Designing a Minibinder Against a TetR Family Regulator

A lone tyrosine offers the only aromatic ring at this site, among leucines, glutamines and glutamates. It belongs to our target, a TetR family transcriptional regulator from Gallaecimonas pentaromativorans.

The target sequence: MKVTRAEAQANHERVLESASQLFRQWGFDGVSVNALMQSAGLTRGGFYGHFESKQQLVIQSLQLMLEENDLQWQLLAKQGLPSLVNYYLSPDHRDTPQQGCMLAALNADISRQQPAVKGLFNSGVSNLMTLLASCAPGGTEQEQKNNATVWLCILVGALSLSRAVADEQLAEYICQQAIGSILQSK

The starting binder, 63 residues in two helices: NKKVKNLISIIITAIYLIKALIKEKKKAKKGNTKKITRKIRILKRLLKRAIHQLKKLIKKMKQ

The predicted pose of the binder on its target:
């Protein structure tokens, strides 16, 4: 029995949402087609009705993740730099990569991807640099951009490292030093 | 507590943005609502996370 057009669109969105979370949790290579379809509550056989390939799924899920990321950062930036850095490097964000910033979760995975995937990521990074520059107090436009670039590196690096270490006290130390570095420099 | 004030501000801002998007969705043509609906869904998820963080922080402060 065929699904309706509306059901097919809803199933497509569920797969994209499941993929976006699973990819941030396990990386692109760590997620099988079967696991994706199970997570979305669909059969494995339905995958090729929605996507031509896992590569197409990666691209479409990345577009969704970038949209989510842009909205999240815009919300945090409205609160100012101190609020943004404390939220970004919080234990809750560290412990929930599947719903967090895709840059920290996937930058290494993306570095091994095809140019089309990297092109999407390039736009996302550029947008965040511009957004963080708007949070920079004083200085020239170039100085604000320079500071924002360094802050983005510190934020993403600290979050990535803090997730990788086994010692919870070390993870917290890394995040607190990164927060202090950014807030002292402003 | 500064962290509590930050989380409350994030929550209030998220609620404001969601309400604004709901109004925008009501004014949009039927074919133009998909992107707005996605934005609302994303903001609700972020709102839920912020509320969770606030509850944890308040519980920790009571200990």
């Amino acid at each position: 029995m065929k699904v309706t057009r509306a059901e097919a669109q809803a199933n497509h969105e569920r797969v994209l949402e499941s993929a976006s979370q699973l990819f941030r949790q396990w990386g692109f290579d760590g997620v099988s087609v079967n696991a994706l379809m199970q997570s979305a509550g669909l059969t494995r056989g339905g995958f090729y009705g929605h996507f031509e390939s896992k590569q197409q799924l990666v691209i479409q899920s990345l577009q969704l993740m970038l949209e989510e990321n842009d909205l999240q950062w815009q919300l945090l930036a409205k609160q100012g730099l101190p609020s943004l850095v404390n939220y970004y490097l919080s234990p809750d964000h560290r412990d929930t990569p599947q719903q967090g910033c895709m840059l920290a979760a996937l930058n290494a995975d993306i570095s091994r991807q095809q140019p089309a995937v990297k092109g999407l990521f390039n736009s996302g990074v550029s947008n965040l640099m511009t957004l963080l520059a708007s949070c920079a107090p004083g200085g020239t436009e170039q100085e604000q951009k320079n500071n924002a670039t360094v802050w983005l590196c510190i934020l993403v690096g600290a979050l990535s490292l803090s997730r990788a270490v086994a010692d919870e006290q070390l993870a917290e130390y890394i995040c607190q030093q990164a927060i202090g570095s950014i807030l002292q420099s402003k | 507590n500064k962290k509590v004030k930050n989380l409350i501000s994030i929550i209030i801002t998220a609620i404001y943005l969601i309400k604004a998007l709901i109004k925008e969705k009501k004014k949009a043509k039927k074919g133009n609502t998909k992107k707005i609906t996605r934005k609302i869904r994303i903001l609700k998820r972020l709102l839920k996370r912020a509320i969770h963080q606030l509850k944890k922080l308040i519980k920790k402060m009571k200990q």

All structures here are computed, and the effect of each swap is inferred from a prediction rather than measured. Every swap is made in the binder, and each trial is compared with the parent sequence, the best design so far.

Problem: Is the N6T variant predicted to bind the target more tightly than the starting design?

Solution: Yes, far more tightly, and it becomes the parent sequence. In the binder's first helix, Asn6 rests against target Ser83, whereas Thr6 only grazes Ser83 and Gln79. Binder Thr13 gains target Lys78, but other contacts disappear, so the contacts leave this large gain unexplained.

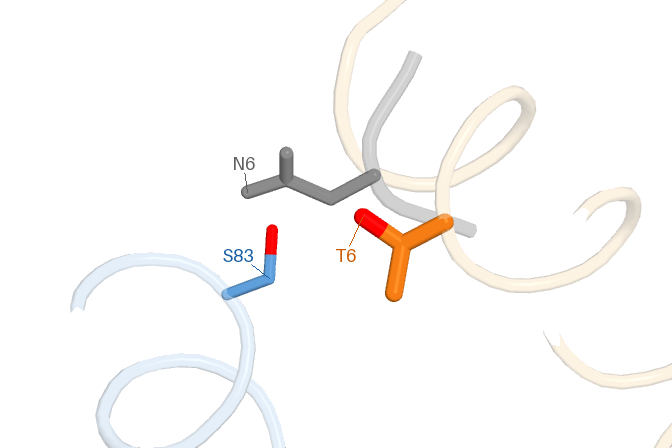
N6T beside target Ser83, with the old side chain gray, the new one orange and target residues blue. Only one of the repeated predictions is pictured each time, with dashes for its possible hydrogen bonds; the text goes by what most predictions agree on, which may be fewer bonds.

Problem: Indicate whether T6S, L17I and L46V together raise, lower or preserve predicted binding.

Solution: They lower it sharply. Binder Ser6 hydrogen bonds to target Ser83, and position 17 still brushes target Leu75. In the second helix, Val46 trades target Leu71 for Tyr87. Valine is shorter than leucine and suits helices less well, which may contribute, but no swap is isolated.

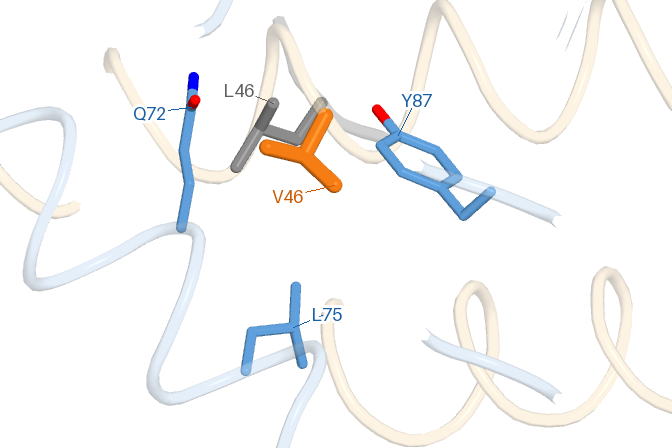
L46V near target Gln72, Leu75 and Tyr87, with the old binder laid onto the new pose.

Problem: Relative to the parent sequence, would I10V, R49F and Q53L be expected to raise or lower binding?

Solution: Raise it, most likely, and all three carry forward. Binder Val10 keeps target Gln79 but releases Tyr87. Binder Phe49 gives up arginine's salt bridge to target Glu68 and lies against Thr96 and Gln99. Binder Leu53 loses a hydrogen bond to target Tyr87 but stays against it and reaches Asp92. A nonpolar neighbor may suit that ring.

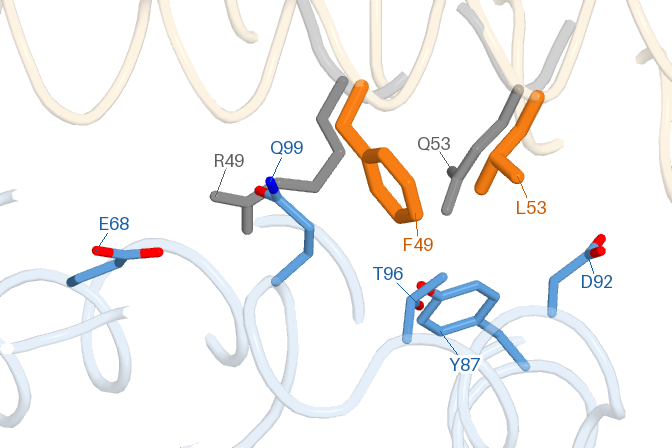
R49F and Q53L among target Glu68, Tyr87, Asp92, Thr96 and Gln99.

Problem: What's the predicted binding outcome of L46P?

Solution: A large reduction. Binder Leu46 sits against target Leu71 and Gln72, while the proline variant cannot be placed reliably. Proline lacks the backbone hydrogen bond donor a helix needs, so it probably disrupts the second helix.

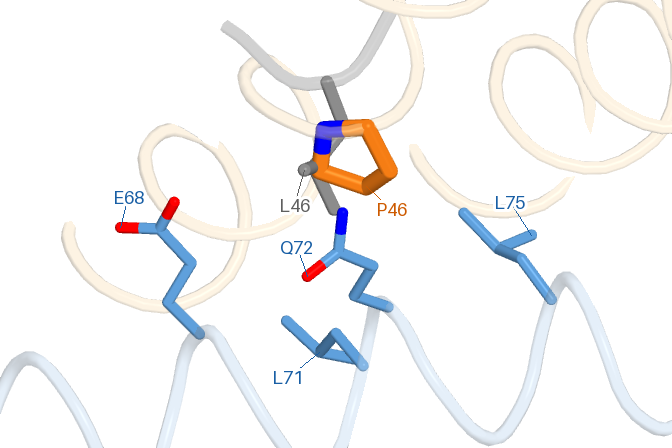
L46P laid onto the earlier pose, near target Glu68, Leu71, Gln72 and Leu75.

Problem: Is the variant with K3M, S9G and L46R predicted to bind more tightly than the parent sequence?

Solution: Yes, more tightly, making it the new parent sequence. Binder Met3 reaches target Tyr87, where lysine had no steady partner, and binder Gly9 hydrogen bonds to target Gln79 through its backbone. Binder Arg46 leaves target Leu71 for a salt bridge to Glu68 and hydrogen bonds to Gln72 and the Gln99 backbone, despite the like charge of target Arg24 nearby. The credit belongs to the set.

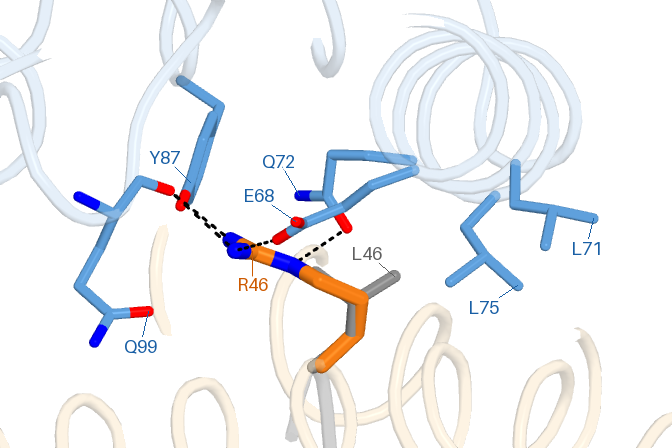
L46R among target Glu68, Leu71, Gln72 and Gln99.

Problem: Do K39F, R46I and L53A raise, lower or preserve modelled binding?

Solution: They lower it. Binder Phe39 keeps target Leu71 and adds Glu67. Binder Ile46 exchanges arginine's polar network for packing against target Leu71, Gln72 and Leu75, and the small binder Ala53 no longer reaches target Tyr87. Either loss could matter.

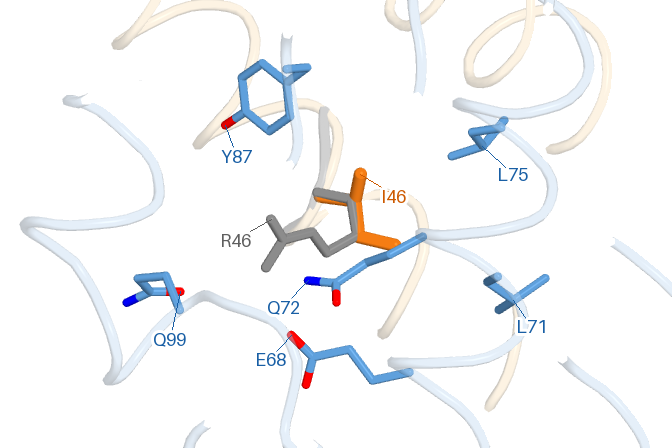
R46I among target Glu68, Leu71, Gln72, Leu75 and Gln99.

Problem: Would M3K, V10I and F49R be expected to raise or lower binding?

Solution: Lower it, most likely. Binder Lys3 loses methionine's contact with target Tyr87, binder Ile10 moves from target Leu75 to Tyr87, and binder Arg49 hydrogen bonds to target Thr96 and Gln99. All three restore starting residues, so at least one of their replacements appears useful.

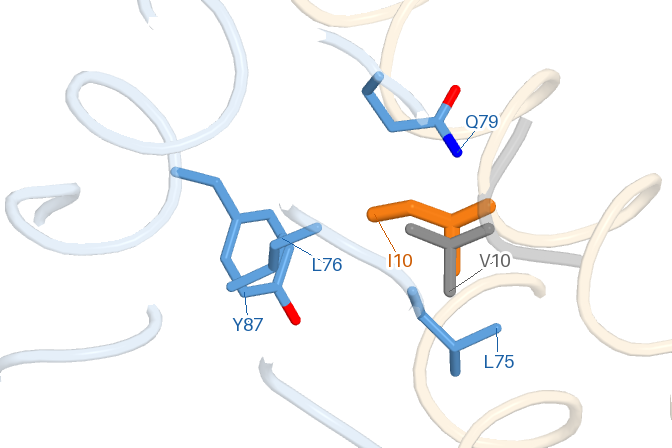
V10I near target Leu75, Leu76, Gln79 and Tyr87.

Problem: What's the computed binding outcome of K39H?

Solution: A large reduction. Binder Lys39 leans on target Leu71. Histidine also touches target Leu64, Glu67 and Glu68, with a hydrogen bond to Glu67, but the binder now sits differently. The ring may fit the original arrangement poorly, and added contacts need not mean a better interface.

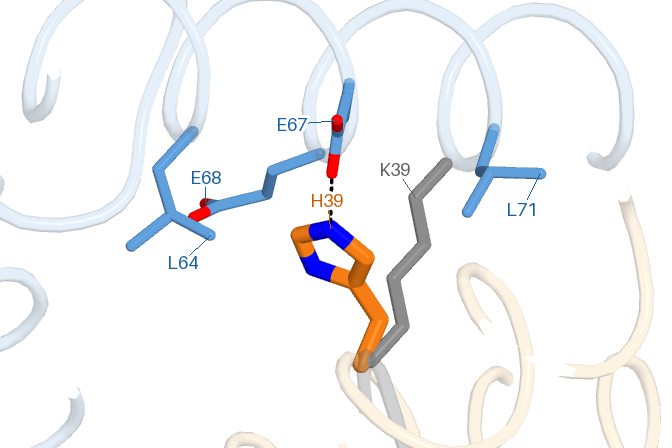
K39H near target Leu64, Glu67, Glu68 and Leu71, with the old binder laid onto the new pose.

Problem: With T13A, K34E and M61A, is the binder predicted to hold the target more tightly?

Solution: No, about as tightly, so the parent sequence stays. Binder Ala13 loses threonine's hydrogen bond to target Gln79 and only skims Leu75 and Lys78, suggesting those contacts are dispensable. Binder positions 34 and 61 have no steady partner before or after.

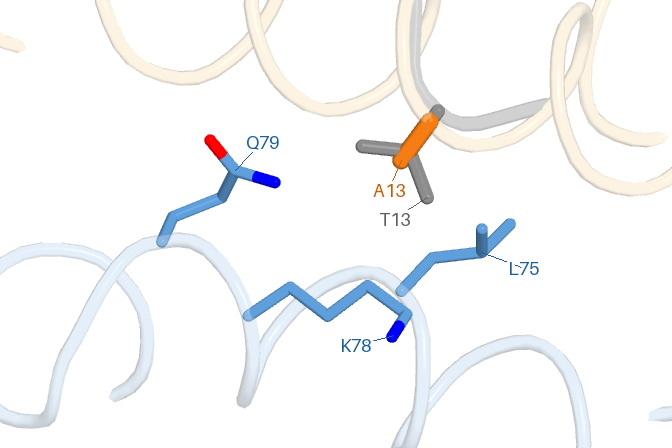
T13A beside target Leu75, Lys78 and Gln79.

Problem: Indicate whether L17Q, R38Y and L43M raise, lower or preserve predicted binding.

Solution: They lower it greatly. Binder Tyr38 hydrogen bonds to target Glu67 but cannot reproduce arginine's salt bridges to Glu13 and Glu67. Binder Met43 loses leucine's hold on target Leu71 and Leu75, binder Gln17 loses a light touch on that same Leu75, and the pose shifts. Lost charge pairing and lost nonpolar packing are both plausible causes.

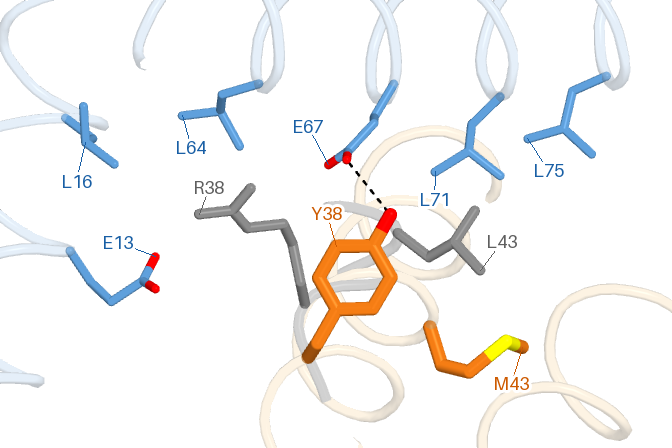
R38Y and L43M near target Glu13, Glu67, Leu71 and Leu75.

Problem: Relative to the parent sequence, would L21A, R46L and F49R be expected to raise or lower binding?

Solution: Neither; they would likely leave it unchanged. Binder Leu46 settles against target Leu71, Gln72 and Leu75, binder Arg49 hydrogen bonds to target Thr96 and Gln99, and position 21 stays out of contact. The new interactions may offset the loss of binder Arg46's polar network.

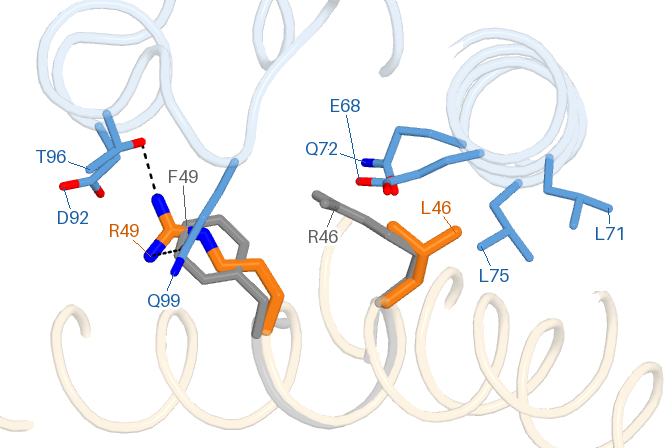
R46L and F49R among target Leu71, Gln72, Leu75, Thr96 and Gln99.

Problem: What's the predicted binding outcome of L17F, L43F and R45I?

Solution: A large reduction. In the parent sequence, Leu17 brushes target Leu75, Leu43 meets target Leu71 and Leu75, and Arg45 pairs with target Glu17 and Glu68. The variant has no dependable placement, so crowding by the rings and loss of charge remain guesses.

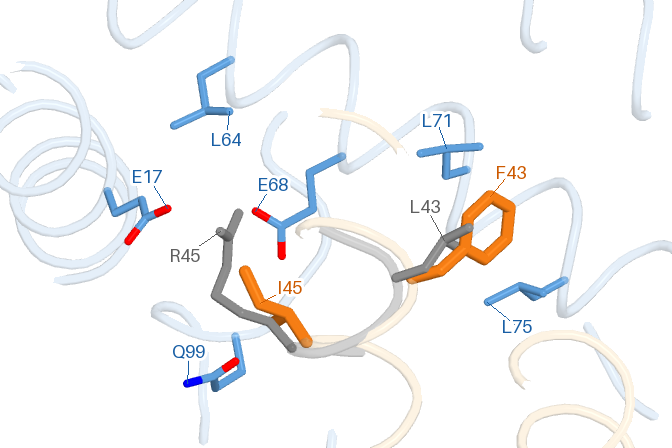
L43F and R45I laid onto the earlier pose, near target Glu17, Glu68, Leu71 and Leu75.

Problem: Is the R41E variant predicted to bind more tightly than the parent sequence?

Solution: No, about as tightly. Reversing the charge removes binder Arg41's salt bridge to target Glu17, and binder Arg45 loses its bridge to target Glu68. Neither pairing appears essential.

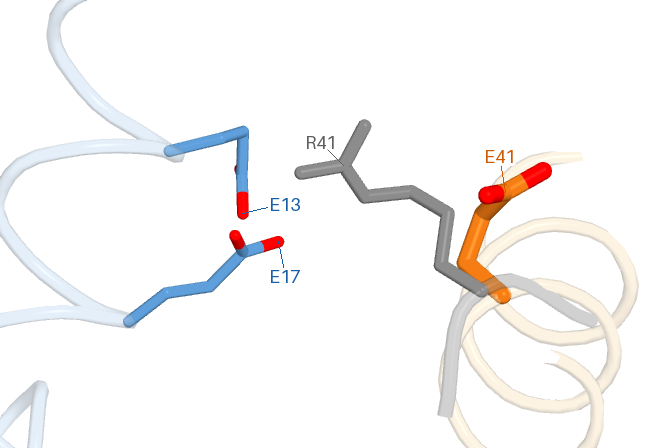
R41E near target Glu13 and Glu17.

Problem: Do G9R, R38Q and L43I raise, lower or preserve computed binding?

Solution: They lower it steeply. Binder Arg9 loses the backbone hydrogen bond to target Gln79, neutral Gln38 forfeits the bridges to target Glu13 and Glu67, and Ile43 hardly reaches target Leu71. Binder positions 38 and 43 again change together, so their effects cannot be separated.

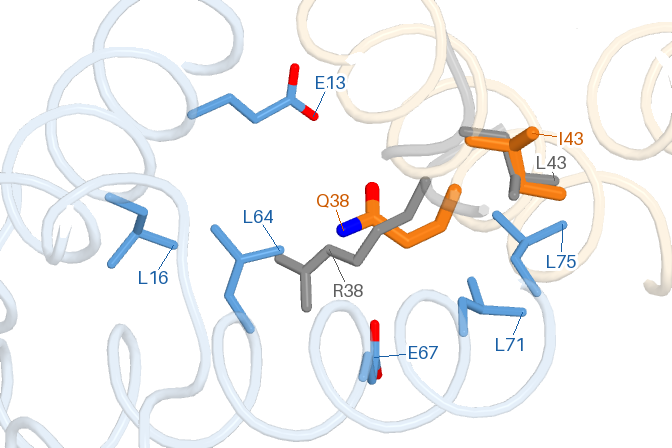
R38Q and L43I near target Glu13, Leu64, Glu67, Leu71 and Leu75.

Problem: Would N32D, R46K and F49R be expected to raise or lower binding?

Solution: Neither, most likely. Binder Lys46 keeps the bridge to target Glu68 and the bond to the Gln99 backbone, so it seems a fair substitute for arginine. Binder Arg49 adds a hydrogen bond to target Thr96, while loop position 32 remains without a steady partner.

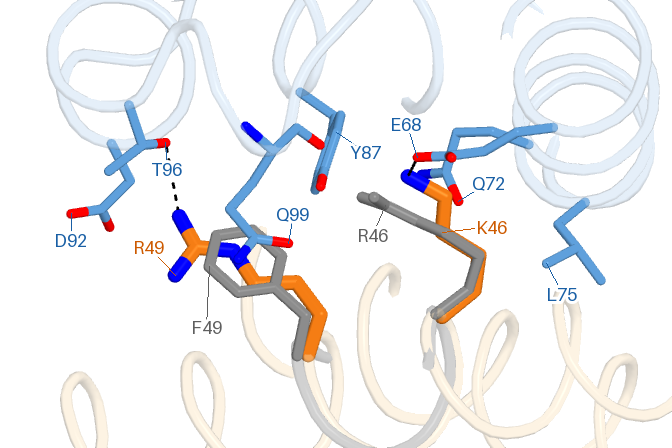
R46K and F49R among target Glu68, Gln72, Thr96 and Gln99.

Problem: What's the modelled binding outcome of R41N?

Solution: No meaningful shift. Binder Asn41 gives up the salt bridge to target Glu17, as glutamate did. Exposed ion pairs often contribute little because water competes for them, which may apply here.

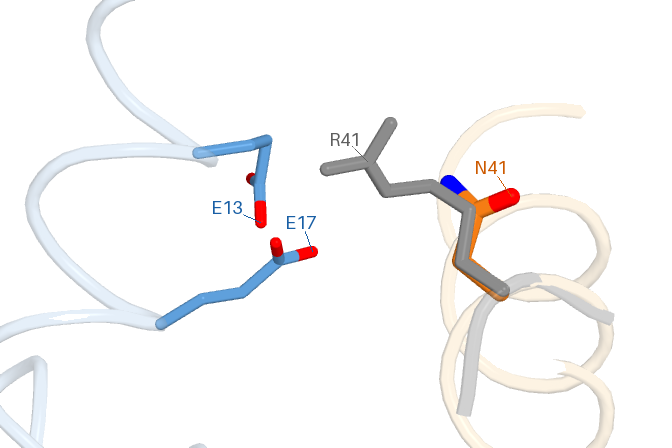
R41N near target Glu13 and Glu17.

Problem: Is the variant with L17V, K39Q and R46K predicted to bind more tightly than the parent sequence?

Solution: No, about as tightly. Binder Val17 loses a faint contact with target Leu75, Gln39 still lies along target Leu71, and Lys46 again pairs with target Glu68. Slender, flexible side chains seem able to stand in for one another at binder positions 39 and 46.

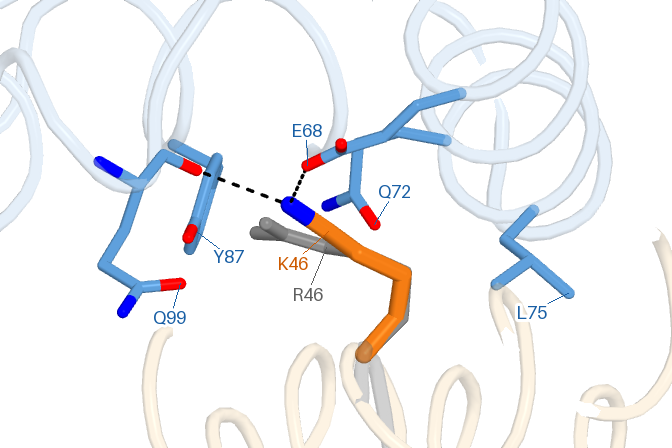
R46K among target Glu68, Gln72, Leu75 and Gln99.

The best design overall comes from the fifth trial and carries K3M, N6T, S9G, I10V, L46R, R49F and Q53L. It is predicted to bind far better than the start, with a confidently modelled interface.

Its sequence: NKMVKTLIGVIITAIYLIKALIKEKKKAKKGNTKKITRKIRILKRRLKFAIHLLKKLIKKMKQ

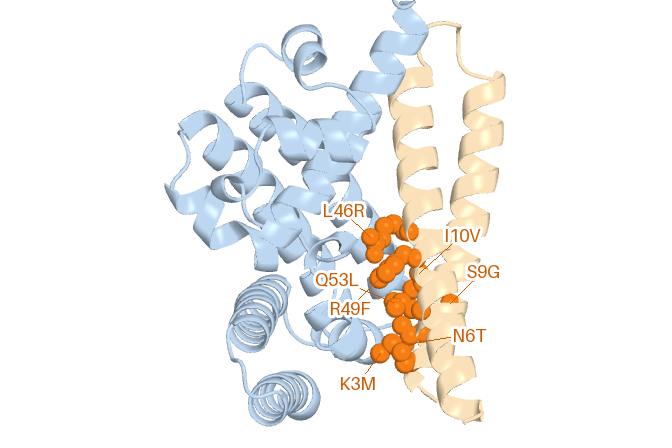
The final complex, with the target pale blue, the binder pale orange and side chains that differ from the start as orange spheres.

What, then, does this target want? On the binder's first helix, the predictions favor threonine at position 6, beside target Ser83, the only gain traced to a single swap. They also favor nonpolar side chains around target Tyr87 and Leu75, supplied by binder Met3, Val10 and, from the second helix, Leu53, although these were tested only in groups.

Along the second helix, they favor keeping binder Arg38 by target Glu67 and binder Leu43 against target Leu71 and Leu75, since every set that changes either fares far worse. Binder Arg45 may matter too, on thinner evidence. Position 46 accepts arginine, lysine or leucine, position 39 lysine or glutamine, and position 49 phenylalanine or arginine, while 13 and 41 are forgiving. The predictions argue against proline at 46 and histidine at 39 and, less directly, against valine or isoleucine at 46, whose branching near the backbone suits a helix poorly.